Interviewer: A helical tyrosine, offering both an aromatic ring and a hydroxyl, marks this site on a bacterial gamma-butyrobetaine hydroxylase-like N-terminal domain-containing protein. The binder is a nanobody, numbered sequentially rather than by an antibody scheme.

The target sequence is: MTTVTPSKIKLHRKSCVLEVEFGEQSYHLKAEYLRVYSPSAEVKGHGPGEEVLQLNKENVAITGIEPLGNYAIKLIYSDGHDSGIYSWGYLKELGENYEANWADYLERVEKHKTEQAEAEATKDVSAVKWVNPN

The starting nanobody is: QLQLVESGGGLVQAGGSMRLSCAASGFSDIRYMGWHRQAPGKQRELVAKIIGKVPLYDDSVKGRFTISRDNTKNTVYLQMNSLKVEDTAVYYCAAGRRPTSLGSYYWGQGTQVTVSS

Predicted starting complex, target first:
Amino acid sequence: MTTVTPSKIKLHRKSCVLEVEFGEQSYHLKAEYLRVYSPSAEVKGHGPGEEVLQLNKENVAITGIEPLGNYAIKLIYSDGHDSGIYSWGYLKELGENYEANWADYLERVEKHKTEQAEAEATKDVSAVKWVNPN
Amino acid sequence: QLQLVESGGGLVQAGGSMRLSCAASGFSDIRYMGWHRQAPGKQRELVAKIIGKVPLYDDSVKGRFTISRDNTKNTVYLQMNSLKVEDTAVYYCAAGRRPTSLGSYYWGQGTQVTVSS
């Protein structure tokens, strides 16, 4: 399998965008997007179906980039997240599927907010507490 | 048990149409469904996928193939129109609980599509 290697990686700090170029194709990836799709175990989980939905990351910035061999970069974020290692293949995937992945993330966030609102609405329903007799 | 079952393959003449189905069972939340294919002597390649509600296509099938999903049945379909001999391959269904490749994908056993001239 031929590994795709980027020809350019540039961090645009003011706009919070990571620019990654593969051949003639250039992707501009917002820090929030990269953060919520971090490949870290804390985000993807430790097994199938254990992904942790990342919320409230709209103001997260990338504060550092560390190369890892010739195959990946580690992104360091302003919220302290620094465990995501982005392979070249994963960066290319994130770029190619940016619109679809972002829309899916927003849908998952909306579903989560709706579920929280329904849970809050039912908290005032009469609750029975068991009290141990002495 | 997690399971993917493809159906609908077979023999079709060039210019014809065919619809593939893949039923997923045992999954509680599917964020990715897709179709890949492998022709003799070639590597398996993406044909079409749905991430959430958004379909994405390989350039070789755009305008001819349509992927769709019935979430009530956890079933994905591939409508193949204007078939060419080059579309001959074993077609595999894939499903995942994540939109990205970082998650484990589950694969079906494949269904043969043969396009004759």

How do they meet?

Designer: Every structure and binding outcome here is a prediction, with no measurement behind it. That tyrosine, the target's Tyr37, lies with Tyr90 against the nanobody's CDR3 loop. CDR2 covers target Asn97 and Ala100, while CDR1 reaches target Asp104 and Glu107.

Interviewer: I need a binder at least as good as the starting design. Does the nanobody mutant P99R clear that bar?

Designer: No, it is predicted to fall far short. Pro99 in CDR3 rests against target Tyr37, and with arginine no reliable binding pose emerges. Proline's compact ring probably both fits the tyrosine and stiffens the loop.

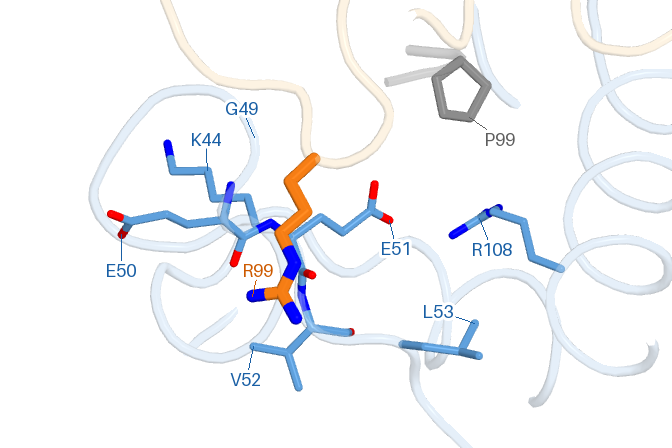
P99R is overlaid on the earlier pose, with the old side chain gray, the new one orange, and target residues including Lys44, Glu51 and Arg108 blue. Throughout, dashed lines are the polar contacts of just the one model drawn; the text follows the consensus of the predictions, so the two can differ.

Interviewer: Would V54R compromise the binder's hold?

Designer: Yes, the predicted hold weakens. Val54 in CDR2 touches target Ala100, and the mutant cannot be placed with confidence. A long, charged side chain may suit that small methyl group poorly.

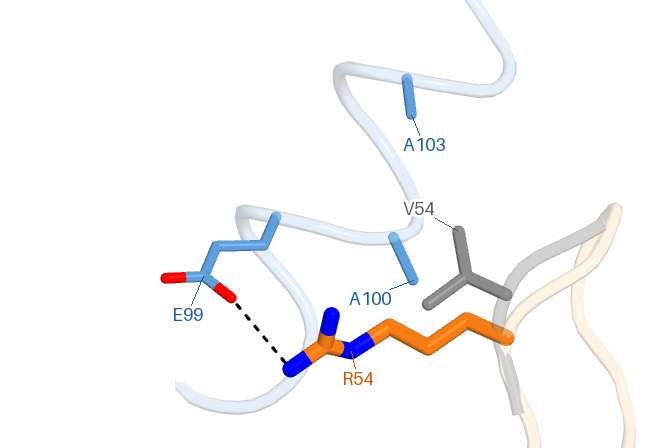
V54R is shown with target Glu99, Ala100 and Ala103.

Interviewer: What does I51S do to the strength of the complex?

Designer: It greatly weakens the modelled complex. Ile51 in CDR2 lies against target Asn97 and Ala100, while the serine mutant has no dependable placement. Serine probably offers too little hydrocarbon to cover that patch.

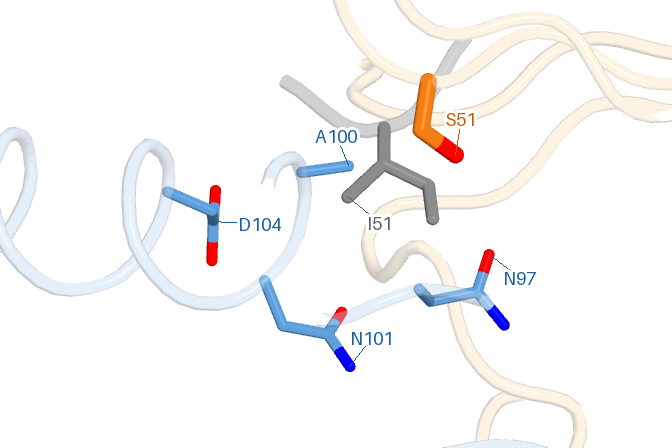
I51S appears beside target Asn97, Ala100, Asn101 and Asp104.

Interviewer: Is L102F likely to reinforce the interaction?

Designer: No, it is expected to undermine it. Leu102 in CDR3 nestles against target Pro39 and Tyr90; with phenylalanine, the pose becomes uncertain. Leucine and phenylalanine are both hydrophobic, so the ring's size or shape may be the problem.

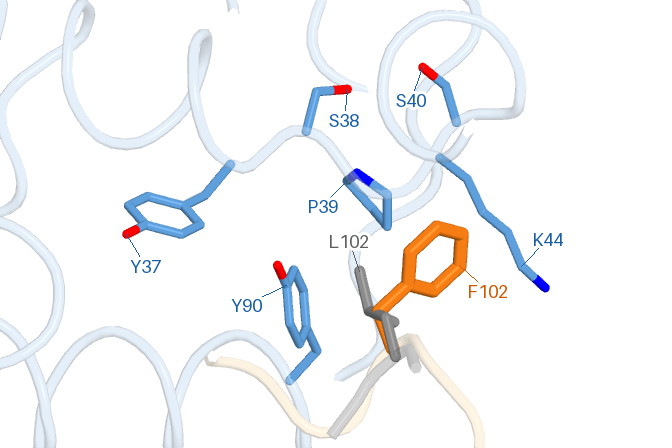
L102F is drawn with target residues including Tyr37, Pro39 and Tyr90.

Interviewer: What is the net effect of V54L?

Designer: A loss in predicted binding. Leucine meets target Ala100 as valine does, so the contacts alone don't account for it. Like arginine, leucine is longer than valine, which suggests this position prefers a short side chain.

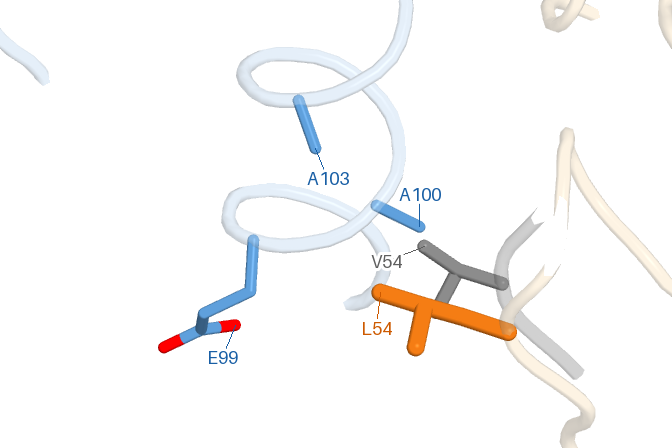
V54L is shown near target Glu99, Ala100 and Ala103.

Interviewer: Does R31N at least match the best design so far?

Designer: No, its computed binding is far worse. Arg31 in CDR1 forms salt bridges with target Asp104 and Glu107, despite lying against the target's positive Arg108. Short, neutral asparagine cannot make those bridges, which may explain why the mutant finds no convincing fit.

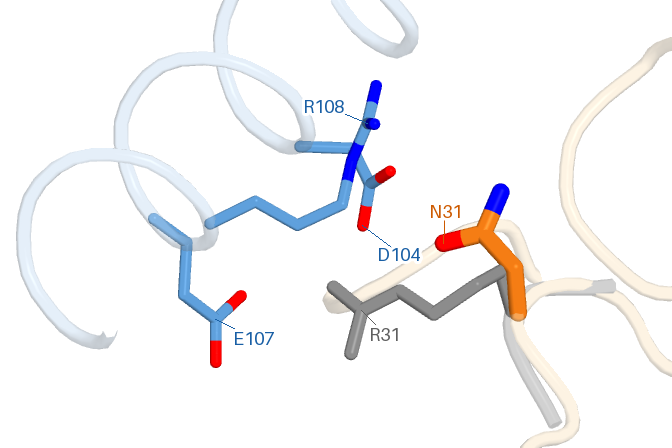
R31N is overlaid on the earlier pose near target Asp104, Glu107 and Arg108.

Interviewer: Would V54T loosen the hold on the target?

Designer: Unlikely; the hold is predicted to tighten, and V54T is carried forward in the best design so far. Threonine touches target Ala100 just as valine does, so the contacts don't explain the gain. It keeps valine's short, branched shape, with a hydroxyl that may be more comfortable beside water.

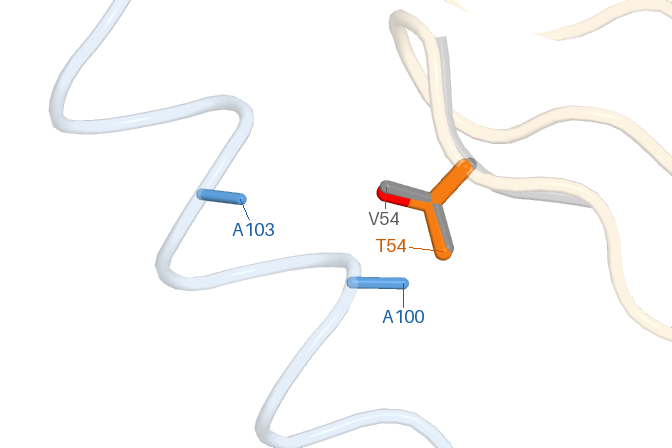
V54T appears with target Ala100 and Ala103.

Interviewer: How does R97E affect the strength of that complex?

Designer: It is predicted to weaken it severely. Arg97 in CDR3 leans on Gly49 in a target loop, and glutamate leaves the binding mode unresolved. Arginine has no salt bridge to the target here, so the cost may come from losing its reach or disturbing CDR3 with a reversed charge.

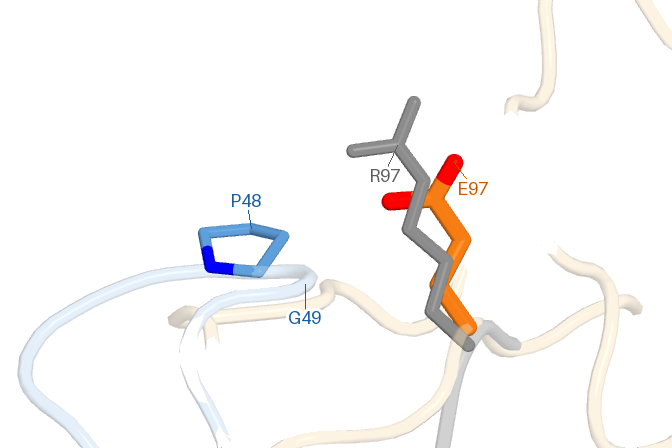
R97E is laid onto the earlier pose beside target Pro48 and Gly49.

Interviewer: Is the interaction likely to be reinforced by Y106M?

Designer: No, the modelled interaction stays about the same, and tyrosine is kept. Tyr106 in CDR3 only grazes target Pro48, and methionine makes no lasting contact. There is probably little here to lose.

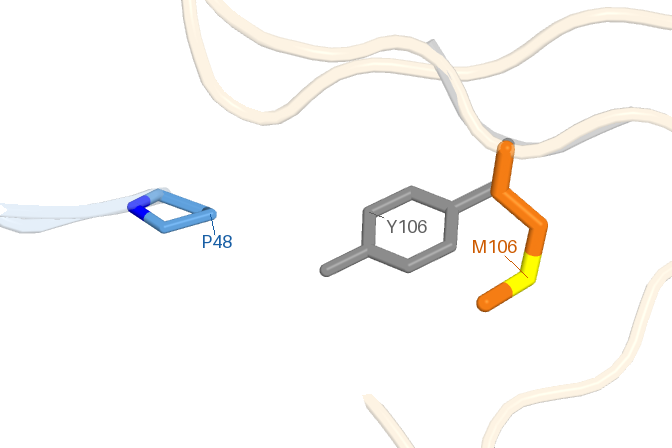
Y106M is drawn near target Pro48.

Interviewer: Where does P99L leave binding overall?

Designer: At a large predicted loss. Pro99 sits against target Tyr37, but the leucine mutant cannot be positioned reliably. Since a hydrophobic replacement fares badly just as a charged one does, proline's shape or backbone constraint probably matters.

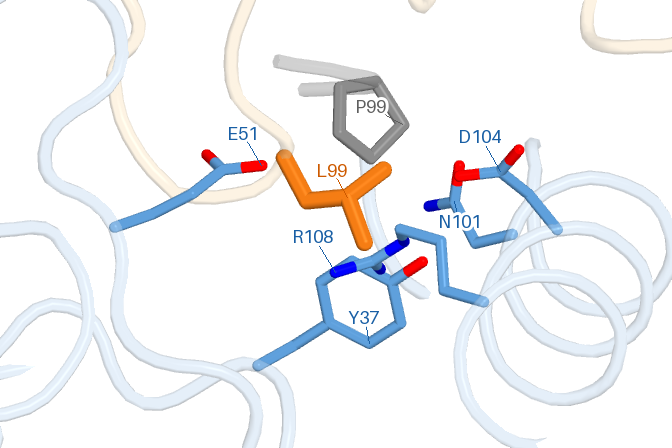
P99L is overlaid on the earlier pose with target residues including Tyr37, Asp104 and Arg108.

Interviewer: Is T100K at least as good as the best design so far?

Designer: No, it is expected to bind far less well. Thr100 in CDR3 is tucked against target Tyr37 and Tyr90, and lysine yields no trustworthy arrangement. Those rings probably leave little room for a long chain whose charged tip needs water.

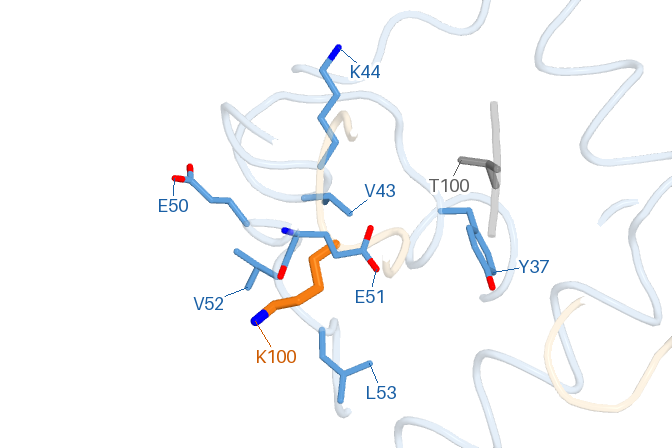
T100K is laid onto the earlier pose near target residues including Tyr37, Lys44 and Glu51.

Interviewer: Would G52I compromise the nanobody's grip?

Designer: Yes, badly, according to the prediction. Gly52 in CDR2 just brushes target Asp104, while isoleucine leaves the pose in doubt. Glycine may matter because it has no side chain, letting the loop turn tightly beside the target helix.

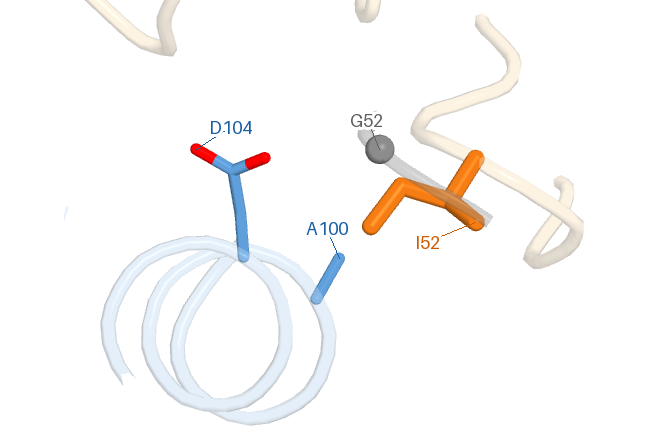
G52I is shown with target Ala100 and Asp104.

Interviewer: What does Y106I do to the complex's strength?

Designer: Nothing notable is predicted, so Tyr106 stays. Its faint contact with target Pro48 goes, and isoleucine finds no consistent partner. As with methionine, that suggests a position on the fringe of the interface.

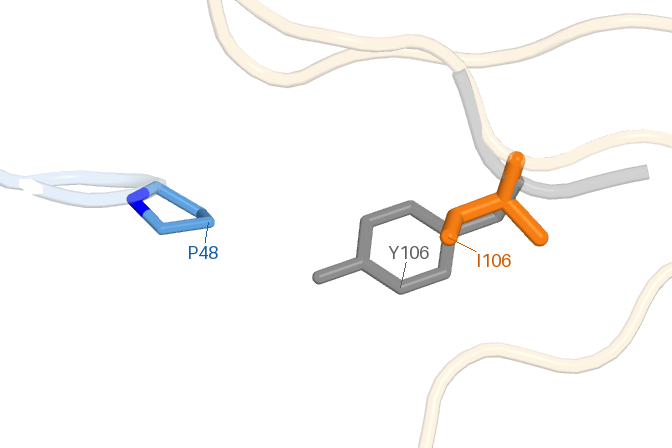
Y106I appears beside target Pro48.

Interviewer: Is G52D likely to strengthen the interaction?

Designer: No, it is expected to undermine it heavily. Glycine skims target Asp104, and the aspartate mutant has no credible placement. Repulsion between the two acids could contribute, but neutral isoleucine also fares badly, so losing glycine's small size or flexibility is the likelier common cause.

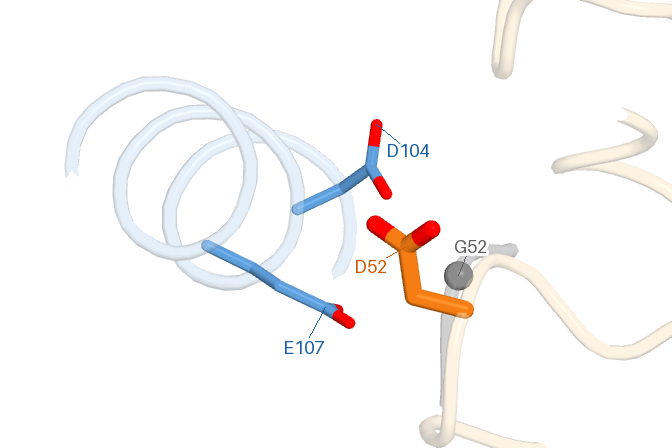
G52D is overlaid on the earlier pose near target Asp104 and Glu107.

Interviewer: What is the net effect of adding R98Y?

Designer: A large gain in predicted binding, so it joins V54T in the best design so far. Arg98 in CDR3 lies against target Lys44 and Glu51, hydrogen bonding to the former's backbone and forming a salt bridge with the latter. Tyrosine gives up those bonds, stays against Glu51 and now meets target Tyr37.

Elsewhere, binder Asp29 gains a salt bridge with target Lys111, binder Pro99 reaches target Asp104, and binder Thr100 hydrogen bonds to target Tyr90. The contact between aromatic side chains may help seat the whole nanobody more closely.

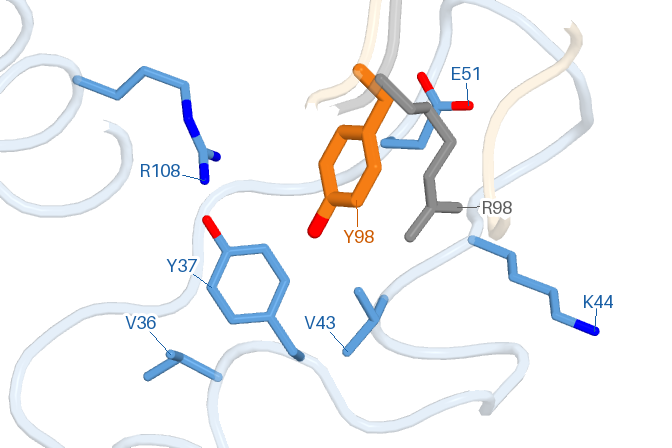
R98Y is drawn with target residues including Tyr37, Lys44 and Glu51.

Interviewer: Does T100S clear the bar that design sets?

Designer: No, it falls far short in the prediction. Thr100 touches target Tyr37 and Tyr90 and hydrogen bonds to the latter. Serine still touches Tyr90 but loses both that bond and the Tyr37 contact, while binder Pro99 loses its contacts with target Asp104 and Arg108. Serine lacks only threonine's methyl group, which probably fills space and helps aim the hydroxyl.

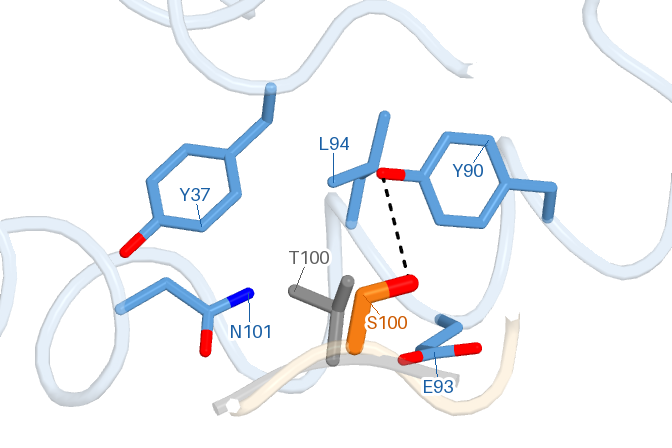
T100S is shown with target residues including Tyr37, Tyr90 and Glu93.

Interviewer: Which design is best overall?

Designer: The one carrying V54T and R98Y. It is predicted to bind far better than the start, with a confidently modelled interface.

Its sequence is: QLQLVESGGGLVQAGGSMRLSCAASGFSDIRYMGWHRQAPGKQRELVAKIIGKTPLYDDSVKGRFTISRDNTKNTVYLQMNSLKVEDTAVYYCAAGRYPTSLGSYYWGQGTQVTVSS

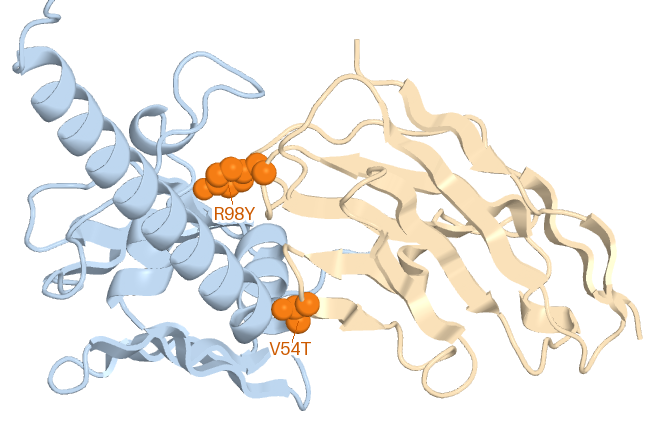
The whole final complex shows the target in pale blue and the binder in pale orange, with the V54T and R98Y side chains as orange spheres.

Interviewer: What does this target want from a binder?

Designer: The predictions favor a CDR3 fitted closely around target Tyr37 and Tyr90: aromatic Tyr98, rigid Pro99, Thr100 with both its methyl and its hydroxyl, and aliphatic Leu102. They also favor keeping binder Arg97 beside the target loop.

Along the target's helical face, they favor positive Arg31 opposite target Asp104 and Glu107, hydrophobic Ile51 over target Asn97 and Ala100, tiny Gly52, and short, branched Thr54. Binder Lys49, Lys53 and Ser101 add modelled polar contacts with target Asn97, Glu107 and Glu93 respectively, though no mutation tests them. Binder position 106 tolerates methionine or isoleucine.

The predictions argue against longer side chains at binder position 54, phenylalanine at 102, serine at 51, and replacing Gly52, Pro99 or Thr100. They also argue against treating every salt bridge alike: Arg31 appears worth keeping, whereas position 98 is better served by tyrosine.